The target is a bacterial DUF1844 domain-containing protein, with the sequence: MSQTTENKNQKLFMYLVGTFQSSAWIALGKMKNPMTKKVEKNINQASFYIDLLDMIEVKMKGNLSEYEEQLLINTVSELKMSFMDEKDKMGNNIVQKNDDNNDLISQTNENLSYDKTGEE

The starting design is a 70-residue minibinder: QTFKERIKEIAKEQFGDDFDYLAEMFDDIIPDDDDDDDDDDDEDVRIVVRAIAGYFINAIIFKEFLEENQ

Structure prediction before any mutation:
């Protein structure tokens, strides 16, 4: 229909994605914060911006061009990979090392939260 | 070739003429990396290039918007 409007909207969408992705990359320490000029990692803040981008994909599904959809999916995938890598470097540990936890899978909670969402 | 020089080289290839406009911002936002991290440089370099590319694309988009409103 209007190619000029579609091109403008696509650039605006790229800007929207770029804004949140830059905030996530700064929080992952892959780029300095432009205001302070320092690397300032904050893994929880990175997670927040990644969740925002995931939410945008969910809410806008079906209304994005192939290019826009691919951009968003690739961006989120790259951020999630970097997020997991940074988490591993920072603490070592979430996996906590005990290997024995599997036995406690407390099976009883199979489907546990499952009915919580329903109407009980 | 240092980590920053490798990043600038790739960015110059991606951004062409816009690289000169953006060049002063590179030093302010590319992390200073030293020996530390070794691992693997190539992956690390690609990740950083990916991060700064999004920031620069936004700057270019906004610059074009301002030029349309002159």
């Amino acid at each position: 229909m209007s190619q000029t409007t579609e091109n403008k909207n696509q650039k605006l969408f790229m800007y929207l994605v770029g804004t949140f992705q830059s905030s996530a990359w700064i929080a992952l320490g892959k780029m300095k914060n432009p205001m302070t000029k320092k690397v300032e990692k904050n893994i929880n803040q990175a997670s927040f911006y990644i969740d925002l981008l995931d939410m945008i994909e969910v809410k806008m599904k079906g209304n994005l061009s192939e290019y826009e959809e691919q951009l968003l999916i690739n961006t989120v995938s790259e951020l999630k990979m970097s997020f997991m890598d940074e988490k591993d470097k920072m603490g070592n540990n979430i996996v906590q090392k005990n290997d024995d936890n599997n036995d406690l899978i407390s099976q009883t909670n199979e489907n546990l939260s499952y009915d919580k969402t329903g109407e009980e | 070739q240092t980590f920053k020089e490798r990043i600038k080289e790739i960015a110059k290839e991606q951004f062409g003429d816009d690289f000169d406009y953006l060049a002063e911002m590179f030093d302010d936002i590319i992390p200073d990396d030293d020996d530390d991290d070794d691992d693997d440089d190539d992956e690390d370099v690609r990740i950083v290039v990916r991060a700064i590319a999004g920031y620069f694309i936004n700057a270019i988009i906004f610059k074009e918007f301002l030029e349309e409103n002159q």

The site has a helical part and a loop. The target's helices present M14, Y15 and W25, with K11 and E78 adding charge, and are met by the binder's third helix. The target's loop mixes nonpolar M31 and P34 with K30, K32 and K37, and is met chiefly by the binder's second helix, the loop after it and part of the third helix.

Structures and changes in binding are all computed predictions, not laboratory measurements. Each mutant is made from the best design so far, called the template, and compared with it.

## Mutant 1: E64P

E64, in the binder's third helix, forms a salt bridge with target K11. With proline in its place, the design ranks far lower and has no reliable pose. Proline lacks the amide hydrogen that a helix uses for backbone bonding, so distortion may matter more than the lost charge. The starting design remains the template.

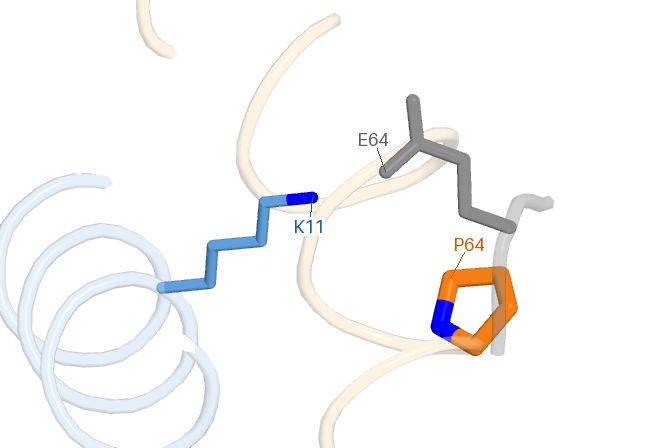
E64P near target K11, laid onto the earlier pose, with the old side chain gray, the new one orange and target residues blue. Throughout, dashed lines are the polar contacts of just the one model drawn; the text counts only contacts that most of the models share.

## Mutant 2: D28Y

D28, in the binder's second helix, rests against target K37 and is changed to tyrosine. The predicted effect is strongly negative, and the edit is dropped. The binder cannot be placed with confidence; a bulky, neutral ring plausibly suits the neighboring lysine less well than an acid does.

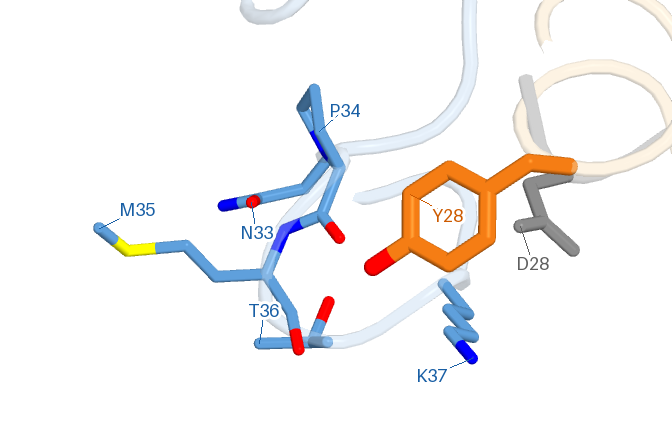
D28Y laid onto the earlier pose, beside target residues N33 to K37.

## Mutant 3: D28E, D39G, F62M

D28E lengthens the acid facing target K37, D39G alters a loop residue with no stable target contact, and F62M replaces a third-helix ring that grazes target Y15. The modelled interface improves, and this mutant becomes the template. Binder E28 forms a salt bridge with K37, while flexible M62 settles against Y15. Either contact could contribute, but the edits are not tested separately.

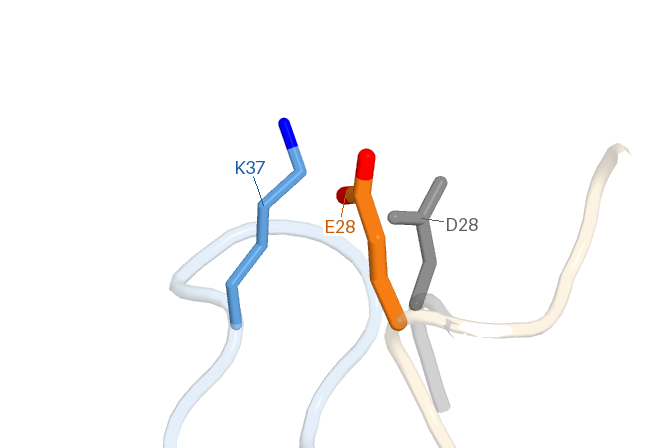
D28E beside target K37, with the old binder laid onto the new pose.

## Mutant 4: I10R

I10, in the binder's first helix, has no lasting contact with the target. The arginine mutant is superior by the score and is carried forward. R10 does not engage the target either, although the backbone of binder Y55 gains a hydrogen bond to target S22. The effect may be indirect, as contacts at the edited position do not explain it.

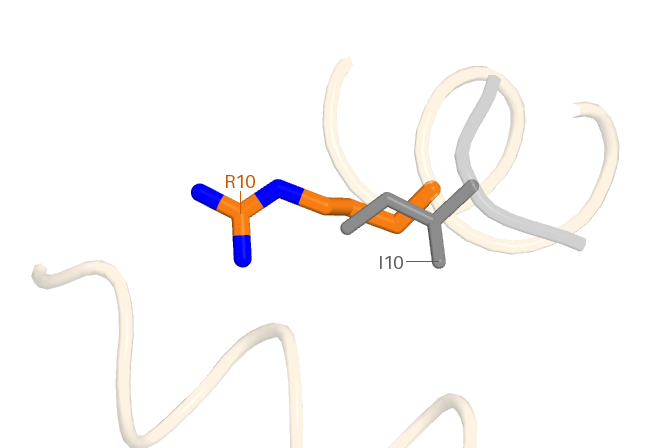
I10R, with no target residue near enough to be drawn.

## Mutant 5: I29V

I29, in the binder's second helix, lies against target M31 and P34 and shares a backbone hydrogen bond with target K32. Shortening it to valine leaves the ranking essentially unchanged, and the template keeps isoleucine. V29 preserves all these contacts, suggesting that a slightly smaller branched side chain is enough in this setting.

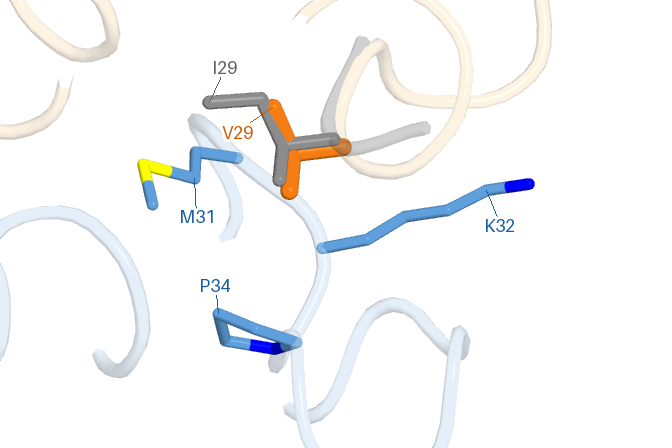
I29V with target M31, K32 and P34.

## Mutant 6: I29V, P31E, Y55F

I29V returns with edits to binder P31, a loop residue touching target K30 and M31, and Y55, a third-helix residue that contacts target M31 and P34 and bonds to S22 through its backbone. The combination is predicted to weaken binding greatly and is discarded. No dependable pose emerges. Since valine alone is tolerated, suspicion falls on losing proline's rigidity, tyrosine's hydroxyl or both.

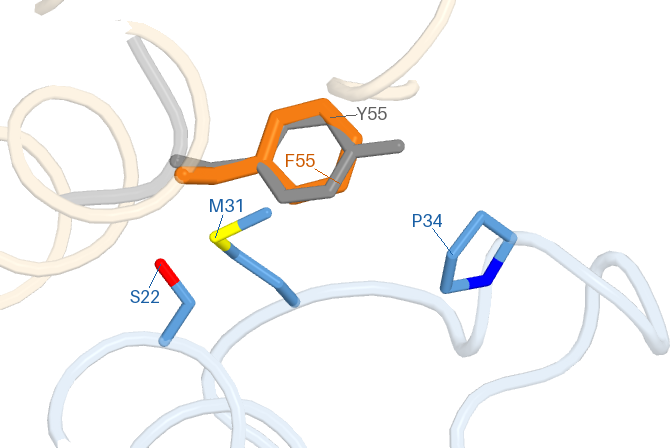
Y55F with target S22, M31 and P34.

## Mutant 7: P31A, V48I, I61M, E68K

Binder P31 sits against target K30 and M31. In the third helix, V48 brushes target K30, I61 nestles among target K11, M14 and Y15, and E68 has no steady partner. The mutant is far inferior by the score, so the template stands. Its placement is uncertain. A looser loop or a poorer fit at position 61 could be responsible, but no edit can be singled out.

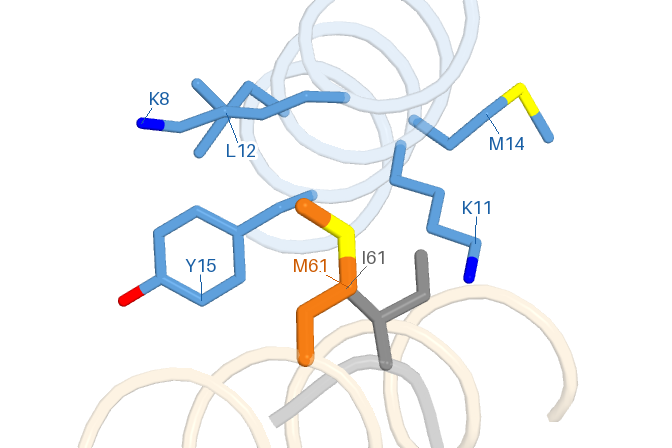
I61M among target K8, K11, L12, M14 and Y15.

## Mutant 8: G54F

G54, in the binder's third helix, only skims target G18, Q21 and S22. With phenylalanine there, the modelled interface deteriorates sharply, and glycine is retained.

The ring reaches target Q21 and L71. Binder D44 and V48 gain contacts with target K30, and I47 with target W25. Meanwhile binder A51, Y55 and I61 lose their respective contacts with target K30, S22 and M14. Glycine probably lets the helices approach closely, whereas a large ring shifts the binder. New contacts need not mean a better fit.

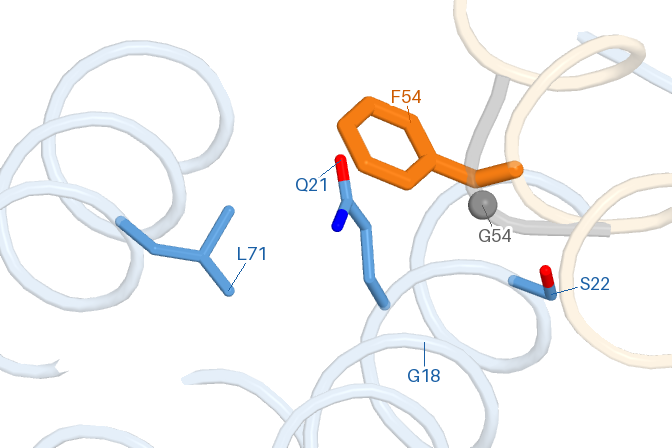
G54F with target G18, Q21, S22 and L71.

## Mutant 9: R50I, Y55A, I61T

All three edits lie in the binder's third helix: R50 forms a salt bridge with target E78, Y55 covers target M31 and P34, and I61 meets target K11, M14 and Y15. The design ranks much lower and is not kept. No trustworthy pose is found, perhaps because smaller side chains withdraw packing from several patches at once.

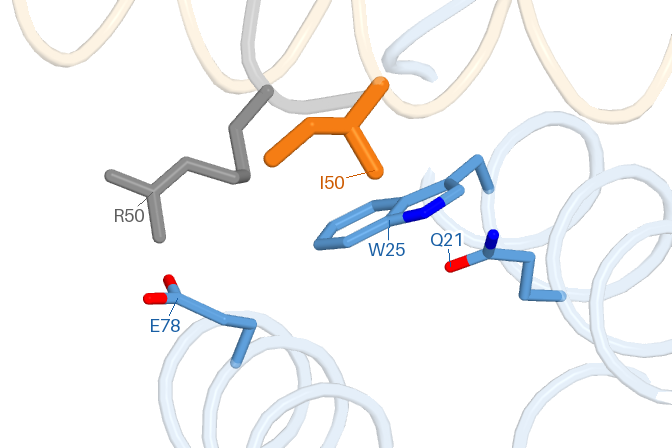
R50I with target Q21, W25 and E78.

## Mutant 10: E28R, I30Q, Y55D, E64K

In the template, binder E28 now only brushes target K32 and K37, and loop residue I30 grazes that same K32. Binder Y55 lies on target M31 and P34, and E64 pairs with target K11. The predicted effect of the four edits is severely negative, leaving the template unchanged. With no reliable pose, the likely reasons are chemical: two new positive charges face lysines, and an acid replaces a ring on a nonpolar patch.

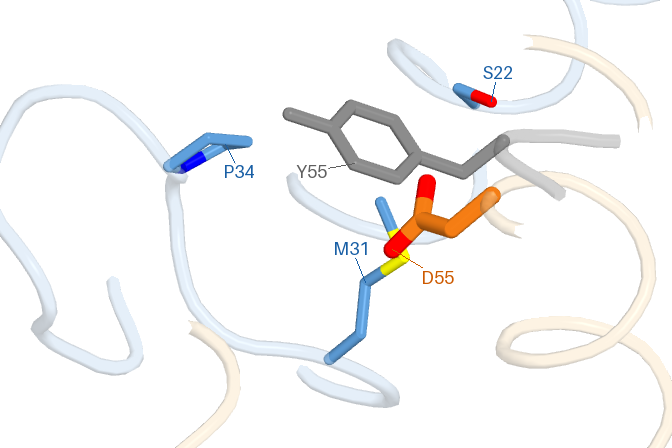
Y55D laid onto the earlier pose, with target S22, M31 and P34.

## Mutant 11: I29Y, I52V, I57A, E68F

Binder I29 holds the target loop at M31, K32 and P34. In the third helix, I52 touches target M31, I57 just reaches target M14, and E68 has no stable contact. This mutant ranks far below the template and is set aside.

Y29 keeps the loop contacts and adds target K37, V52 still meets M31, and neither A57 nor F68 engages the target. Binder E28, I47 and F65 gain contacts with target K37, W25 and K8, respectively, but I61 loses target K11 and M14. Poorer seating on that target helix may outweigh the gains.

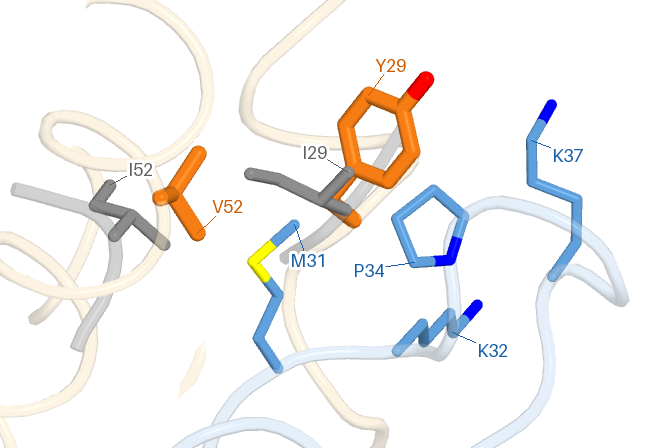
I29Y and I52V with target M31, K32, P34 and K37.

## Mutant 12: A23E, I30V, R50M, E64D

A23, in the binder's second helix, has no steady target contact, and I30 lightly touches target K32. Binder R50 and E64 form salt bridges with target E78 and K11. Together the edits are predicted to strengthen binding, and all four enter the template.

Both salt bridges disappear. M50 lies against target W25 and E78, and binder I47 also gains contact with W25. V30 remains marginal, while E23 and D64 have no stable target partner. Nonpolar packing around the tryptophan is a plausible source of the gain, though R50M is not isolated.

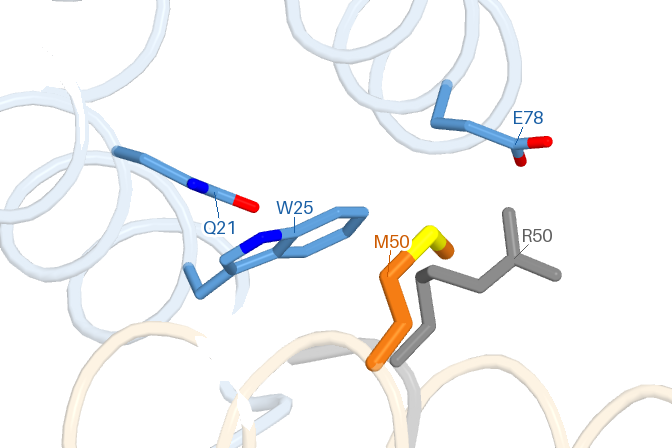
R50M with target Q21, W25 and E78.

## Mutant 13: I29D, M50R, N58L

Binder I29 contacts the target loop, and M50 meets target W25 and E78. N58, in the third helix, fits against target Y15 and G18, hydrogen bonding to the Y15 backbone and to T19. The modelled interface deteriorates greatly, and none of the edits is kept. The pose is unresolved. Leucine cannot make asparagine's side-chain hydrogen bonds, aspartate brings charge to a nonpolar patch, and arginine may undo the packing at W25.

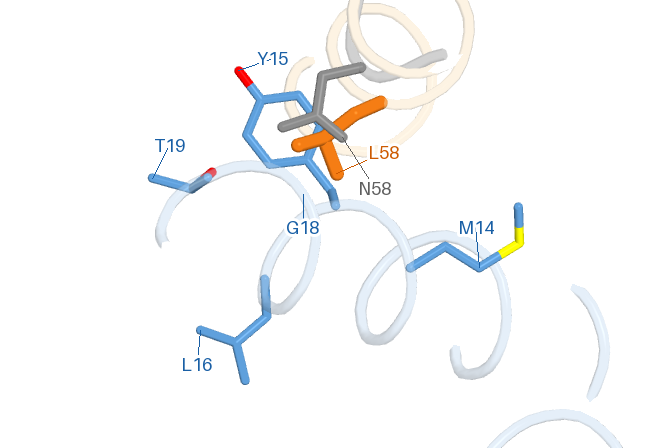
N58L laid onto the earlier pose, with target M14, Y15, L16, G18 and T19.

## Mutant 14: E28M, I29W, I47Y, Y55L

Binder E28 lightly contacts target K32 and K37, I29 and Y55 share target M31 and P34, and I47 rests on target W25 and K30. By the score, the mutant is greatly inferior, and the template holds. No convincing placement is obtained. Larger rings at positions 29 and 47 may crowd the interface, although losing the acid or Y55 could also matter.

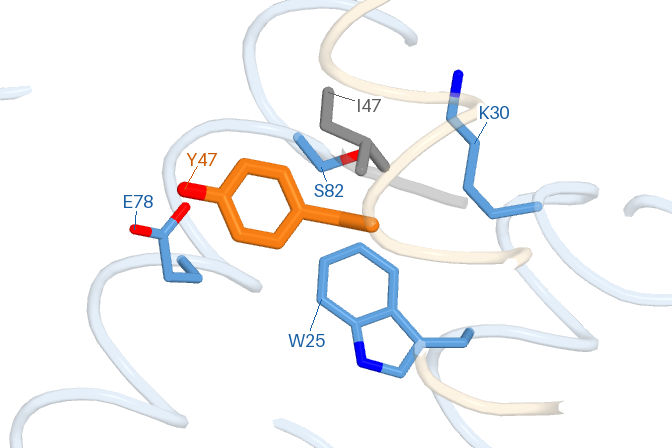
I47Y laid onto the earlier pose, with target W25, K30, E78 and S82.

## Mutant 15: E28D, M50L

Binder E28, at the fringe of target K32 and K37, reverts to aspartate, while M50, against target W25 and E78, becomes leucine. The predicted effect is positive, and both edits are adopted. D28 lies against K37 and forms a salt bridge with it, and L50 keeps methionine's partners. The restored charge pair or the less flexible leucine could explain the gain. Each acid reaches K37 in some template, so neither length is clearly preferred.

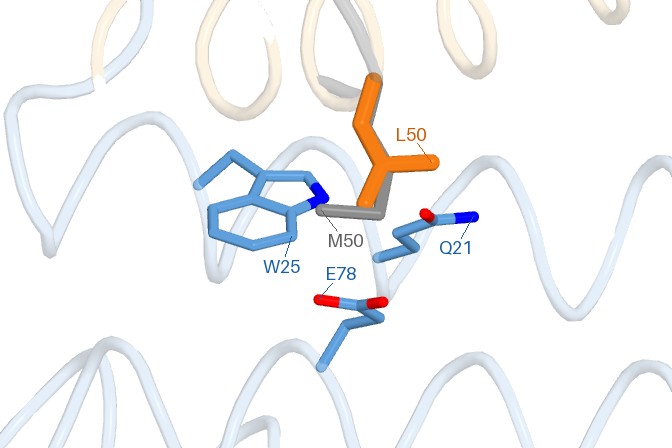
M50L with target Q21, W25 and E78.

## Mutant 16: I29V, R46A

Binder I29 still contacts target M31, K32 and P34, and R46, in the third helix, now supplies a salt bridge to target E78. Trimming both is predicted to weaken binding severely, so the template is retained. The mutant has no reliable pose. Because I29V alone is neutral on an earlier template, loss of the arginine is the likelier cause, though valine may behave differently here.

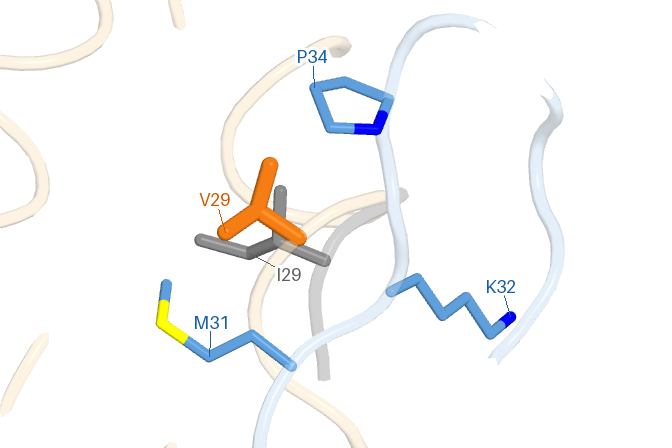
I29V beside target M31, K32 and P34.

## What the target wants from a binder

The best design is mutant 15, which carries I10R, A23E, I30V, D39G, R50L, F62M and E64D. It ranks far higher than the start and has a confidently predicted interface. Its sequence is: QTFKERIKERAKEQFGDDFDYLEEMFDDIVPDDDDDDDGDDDEDVRIVVLAIAGYFINAIIMKDFLEENQ

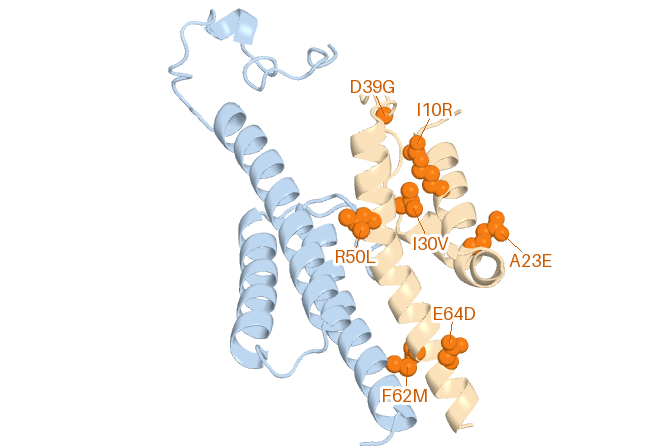
The final complex, with the target pale blue, the binder pale orange and side chains that differ from the start as orange spheres.

The predictions favor a largely nonpolar third helix on the binder. I47, L50 and A51 gather around target W25, while I61 and M62 cover target Y15. Between these patches, glycine at position 54 appears to allow close approach, and N58 supplies hydrogen bonds. Target M31 is enclosed by binder I29, P31, I52 and Y55, with I29 also bonding to the target loop's backbone.

Around this core, the favored charges are complementary: acids at binder positions 28 and 32 for target K37 and K32, and arginine at 46 for target E78. The salt bridge to target K11 appears dispensable.

The clearest things to avoid are proline at binder position 64 and aromatic bulk at 28 or 54. Every mutant that replaces P31, Y55, N58 or I61 also ranks far lower, but always with other edits present, so the case for keeping each is suggestive only.